Fitting a minibinder to an LpdD-like domain

The chemical problem at this site was to cover a greasy patch hemmed in by charges. The target, an LpdD-like chaperone-like domain-containing protein from Liquorilactobacillus mali, presented a helical face of alanine, valine, isoleucine and proline, bordered by lysine, histidine and arginines.

The target sequence: MQLHFTTSETSAGYTITAKVTLINRDLMIVVTGGDFDHIGAITTIASNMQLQTIRFPSHDGRLHQDHYISERIASGLKEILPGNCVVSAGVHVNQISKHQIAAAVPMAVQLARRIKDWLQHQPLPTVQPQYYQGAQHPQ

The starting 64-residue binder: NPPFLSSEQFYRLKEELIEIMIEELKKFGIPFDPDNPEEWSELRKEAVYVMRFMFDNEDFSDEQ

All structures and binding outcomes here were predicted from modelled interfaces, and none was measured. The binder's first helix lay along the target from Lys98 to Gln110, its second reached target Tyr68, Arg72 and Ile101, and a trailing loop approached target Arg62. Each variant was built on, and compared with, the best design so far, called the parent sequence.

Variant 1. The model said E24R weakened the interface with the target. Glu24, on the binder's first helix, had hydrogen-bonded to target Ser11 and His99 while lying against Ala103 and Pro106. With arginine, the binder could not be placed reliably. A longer, positive side chain probably could not replace a carboxylate as a hydrogen-bond acceptor. The parent sequence stayed.

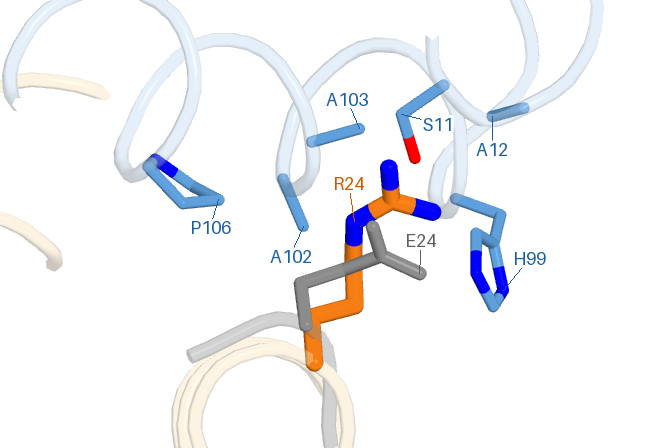
E24R near target Ser11, His99 and Pro106, laid onto the earlier pose, with the old side chain gray, the new one orange and target residues blue. Dashes in these pictures mark polar contacts in a single prediction; the discussion ignores those that don't recur across predictions.

Variant 2. Under F53L, the predicted interface became neither stronger nor weaker. Leucine, on the binder's second helix, touched target Gln65 just as phenylalanine had, although the pose shifted. That contact apparently did not require a ring. The edit was not kept.

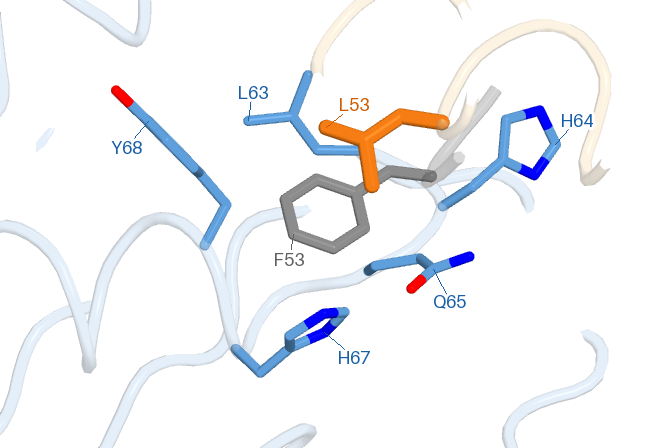
F53L beside target Gln65, His67 and Tyr68.

Variant 3. L25Y with F60Y made predicted binding stronger. Binder Tyr25 kept leucine's contact with target Pro106. In the trailing loop, Phe60 had lacked a steady partner, whereas Tyr60 rested on target Ser97, Lys98 and Ile101. Binder Ser61 also gained contact with target Gln95 and a backbone hydrogen bond to Ile96. Tyrosine's ring and hydroxyl plausibly suited these partly polar surroundings, but neither edit was tested alone. Both entered the parent sequence.

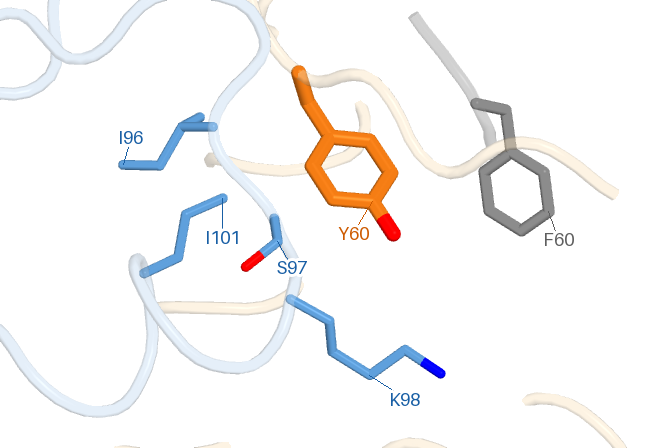
F60Y with target Ile96, Ser97, Lys98 and Ile101, the old binder laid onto the new pose.

Variant 4. With N57D, the model indicated a weaker interface. Binder Asn57, in the trailing loop, had no lasting contact in this parent sequence, and aspartate formed a salt bridge with target Arg55. However, binder Gly29 and Ile30 lost target Arg113, and binder Tyr60 lost target Lys98. In this setting, those losses may have outweighed the new charge pair and small gains along the first helix. The edit was dropped.

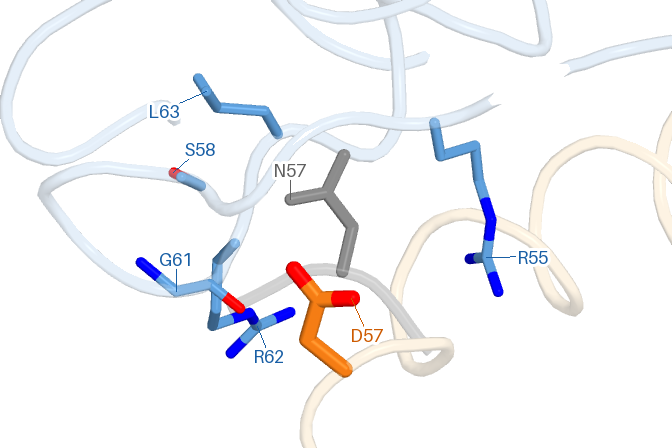
N57D near target Arg55 and Arg62, the old binder laid onto the new pose.

Variant 5. Under E24R, now made in the updated parent sequence, the predicted interface became much weaker. Binder Glu24 had still been bonded to target Ser11 and His99, and arginine again left no dependable pose. The two tyrosines evidently could not compensate, and glutamate stayed.

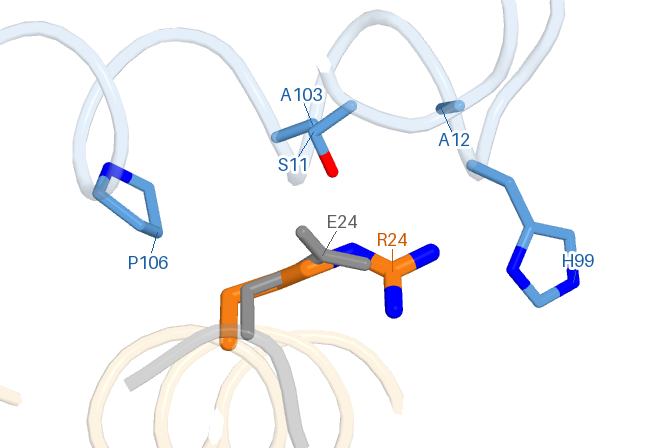
E24R among target Ser11, His99, Ala103 and Pro106.

Variant 6. Together, M21I, F28Y, E46I and F53L made predicted binding much weaker. Binder Met21 had touched target Ala102, Phe28 had covered target Glu9, Pro106, Met107 and Gln110, and Phe53 had met target Gln65. Isoleucine could not reproduce binder Glu46's salt bridge to target Arg72, which was one possible cost. With no trustworthy pose, the loss could not be assigned, and the set was discarded.

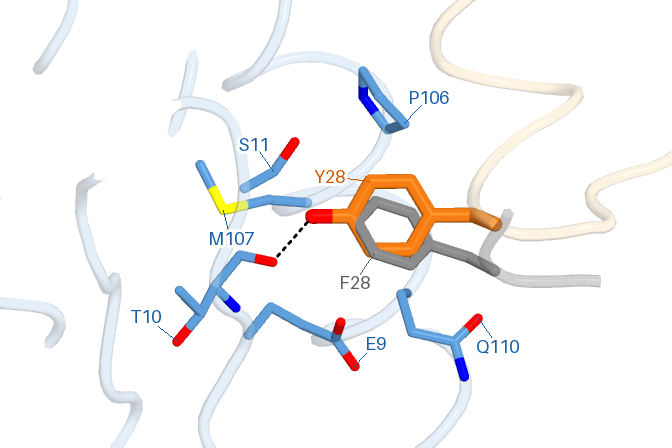
F28Y beside target Glu9, Pro106, Met107 and Gln110.

Variant 7. The model said E16A, E24Y, Y49H and M54Q together weakened the interface. Binder Glu16 had paired with target Lys98, Glu24 with target Ser11 and His99, and Tyr49 with target Tyr68 and Glu71, while Met54 had lain against target Lys98 and Ile101. The variant's placement was uncertain. Losing Glu24 fitted the earlier results, but the other edits could also have contributed. None was kept.

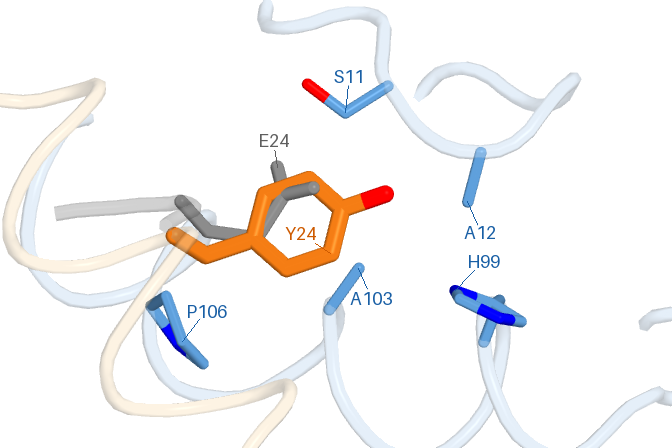
E24Y near target Ser11, His99 and Pro106.

Variant 8. Under L17F and D59T, the modelled interface became weaker. On the binder's first helix, Phe17 extended leucine's contact with target Lys98 to Ile101 and Ala102, but binder Met21 lost Ala102. In the loop, Thr59 only grazed target Arg62 and Ile96, giving up aspartate's salt bridge to Arg62. Hydrogen bonds from binder Lys27 and Gly29 also disappeared. The larger ring may have displaced its neighbors, though the edits could not be separated. The parent sequence stayed.

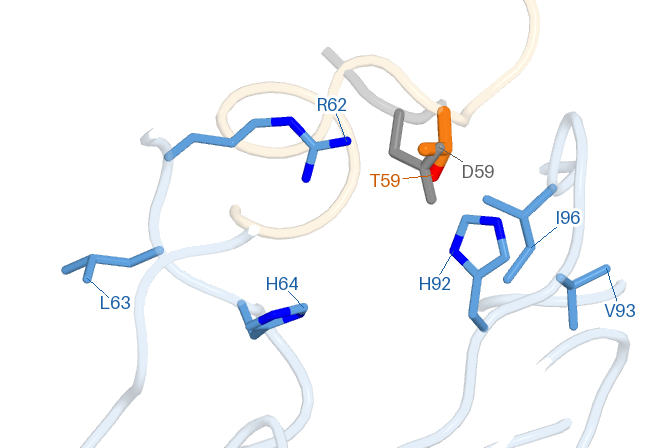
D59T near target Arg62, His92 and Ile96.

Variant 9. E16Y, E24W, M54E and D59W together made predicted binding much weaker. They removed the binder's carboxylates facing target Lys98, Ser11, His99 and Arg62, and put a charge where binder Met54 had touched target Ile101. No credible pose emerged. Bulky rings were probably poor substitutes for those polar partners, and the set was rejected.

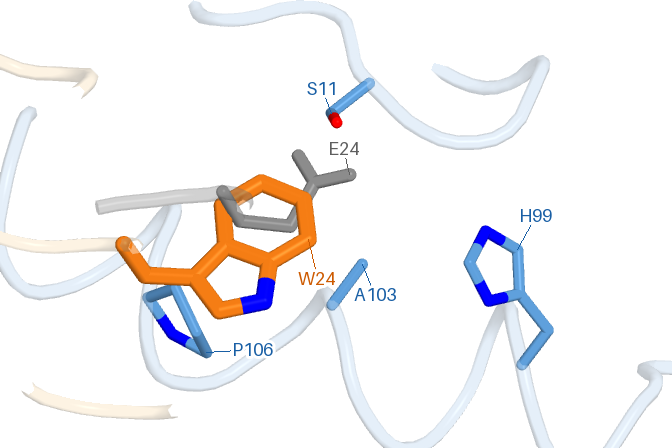
W24 of the E24W edit against target Ser11, His99, Ala103 and Pro106.

Variant 10. According to the model, S61G left the interface about as strong as before. Glycine lost the binder loop's contact with target Gln95 and its backbone bond to Ile96, and binder Tyr60 came away from target Lys98 and Ile101. These loop contacts therefore seemed to contribute little. Serine was retained.

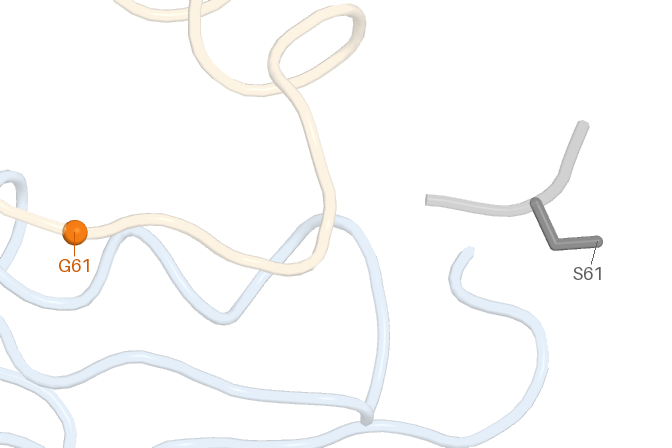
S61G, with the old binder laid onto the new pose and no target residue close enough to be drawn.

Variant 11. Under M21I, the predicted interface became much stronger. Methionine, on the binder's first helix, had rested on target Ala102, while isoleucine only brushed Ala102 and Pro106. Binder Val50 gained contact with target Ala102, and Gly29 lost its bond to target Arg113. These changes hardly explained so large a gain, although a compact, branched side chain may have let both helices settle better. Isoleucine joined the parent sequence, and the result suggested that variant 6 had suffered from its other edits or their combination.

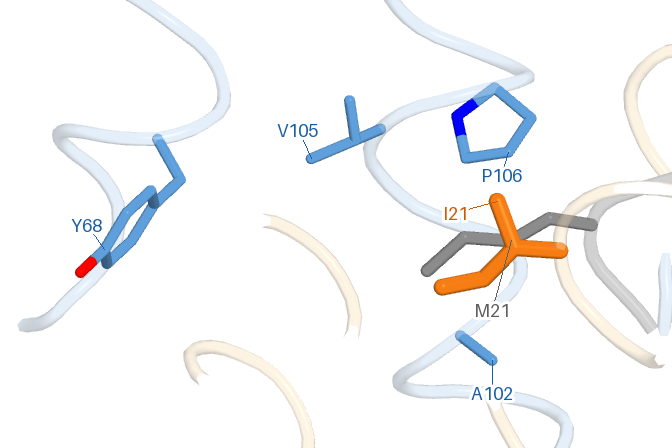
M21I near target Tyr68, Ala102, Val105 and Pro106.

Variant 12. E23L with M54D made predicted binding much weaker. Binder position 23 had no steady contact before or after. Met54, on the second helix, had lain against target Lys98 and Ile101, whereas aspartate only skimmed Leu63, Gln65 and Ile101. The pose shifted, and binder Val50 lost target Ala102. A short, charged group beside nonpolar surface was the likelier cause, though it was not isolated. Both edits were dropped.

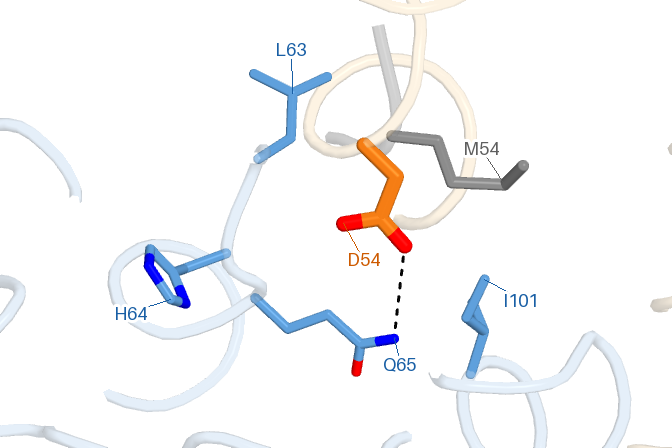
M54D near target Leu63, Gln65 and Ile101, the old binder laid onto the new pose.

Variant 13. The model said E42Q left the strength of the interface intact. Glu42, on the binder's second helix, had no steady partner, and glutamine touched target Arg72. Nearby contacts were traded, with binder Tyr49 gaining target Ile101 as Met54 lost it. This position seemed to tolerate either an acid or an amide, and the parent sequence stayed.

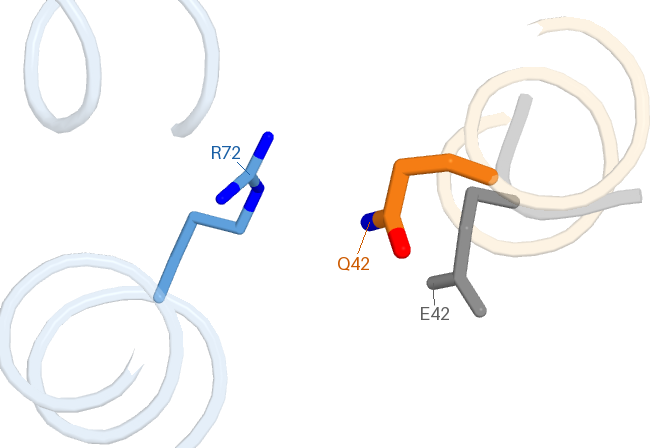
E42Q beside target Arg72.

Variant 14. Under V50M and F53V, the predicted interface became much weaker. Binder Met50 touched target Ile101 and Ala102, as valine had, while Val53 kept target Gln65 but lost phenylalanine's reach to Ile101. Binder Tyr25 also lost target Val109. Methionine may have crowded the center while valine left a gap, and valine is also less comfortable in a helix. Neither edit was isolated, and neither was kept.

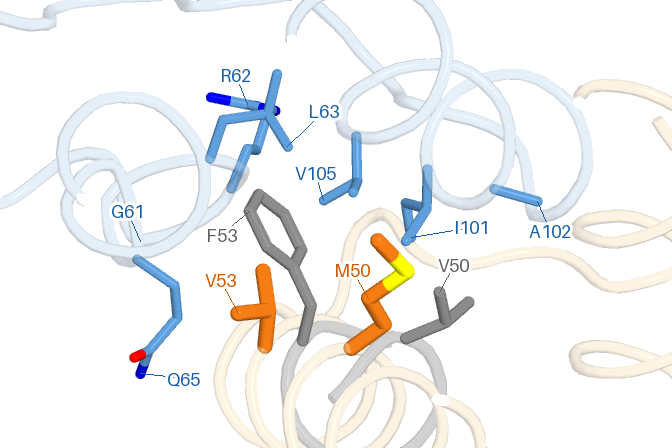
V50M and F53V with target Gln65, Ile101, Ala102 and Val105.

Variant 15. F53Y with E58G made no appreciable difference to predicted binding. Binder Tyr53 added target Arg62 and Ile96 to phenylalanine's contacts with Gln65 and Ile101. Glycine removed Glu58's faint loop contacts with target Asp60 and Arg62, and binder Met54 lost target Ile101. Gains and losses may have cancelled, and the parent sequence stayed.

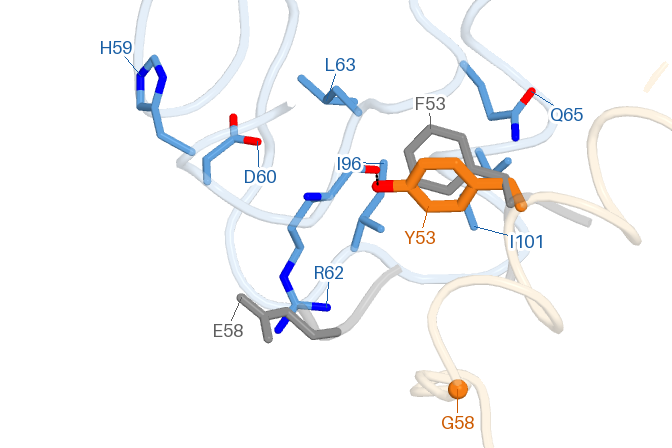
F53Y and E58G near target Asp60, Arg62, Gln65, Ile96 and Ile101.

Variant 16. The model said F28L, F53Y, N57D and D59N together strengthened the interface. Binder Leu28 kept phenylalanine's contacts with target Glu9, Pro106 and Met107, and its backbone hydrogen-bonded to Gln110. Binder Tyr53 added target Ile96, while Met54 lost target Ile101. In the binder's loop, Asp57 and Asn59 had no steady partners, giving up light contacts with target Arg62 and Ile96 and a contact with His92, respectively. The smaller leucine may have let the backbone approach, but no edit could claim the gain alone. All were carried forward, including N57D, which had been unfavorable alone in an earlier parent sequence.

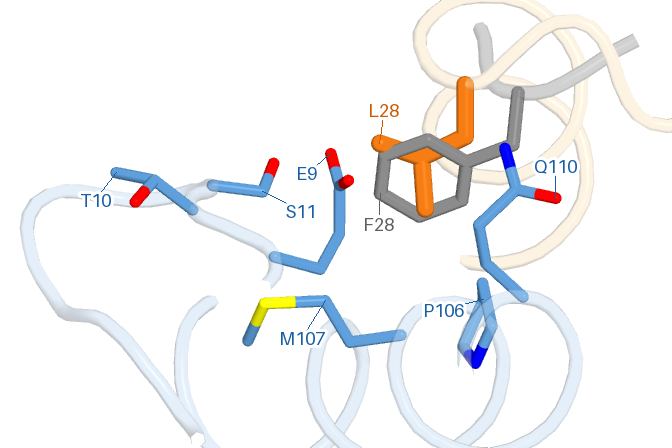
F28L beside target Glu9, Pro106, Met107 and Gln110.

Variant 17. Under D56N, the predicted interface became neither stronger nor weaker. Asparagine, in the binder's loop, still touched target Arg62 but lacked aspartate's salt bridge. That charge pair was probably worth little, as is common where water competes. Aspartate stayed.

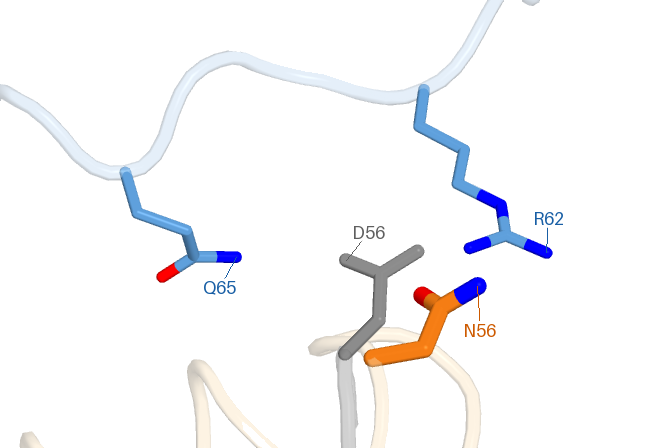
D56N near target Arg62 and Gln65.

The best design was variant 16, which carried M21I, L25Y, F28L, F53Y, N57D, D59N and F60Y. It had a confidently modelled interface and was predicted to bind much more strongly than the start.

Its sequence: NPPFLSSEQFYRLKEELIEIIIEEYKKLGIPFDPDNPEEWSELRKEAVYVMRYMFDDENYSDEQ

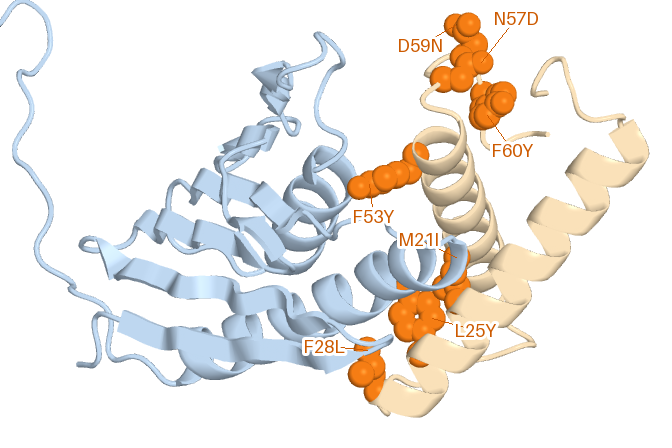
The final complex, with the target pale blue, the binder pale orange and side chains that differ from the start shown as orange spheres.

The predictions favored a binder with glutamate at position 24, facing target Ser11 and His99, and compact nonpolar side chains over the target's helix. Binder Ile21, at target Ala102 and Pro106, gave the clearest gain, with binder Ile20 and Val50 alongside. Binder Tyr25 over target Pro106 and Val109, Leu28 beside target Met107, and Tyr53 at target Gln65, Ile96 and Ile101 completed the cover, though each arrived with other edits. Binder Glu16 and Glu46 supplied acids for target Lys98 and Arg72, but their individual worth was untested.

The predictions tolerated amides at binder positions 42 and 56 and glycine at 61, and an added salt bridge did not guarantee a gain. They argued most clearly against arginine at binder position 24. On evidence from combined edits only, they also disfavored aromatic rings there, polar or charged replacements for binder Met54, and enlarging binder position 50 while shrinking 53.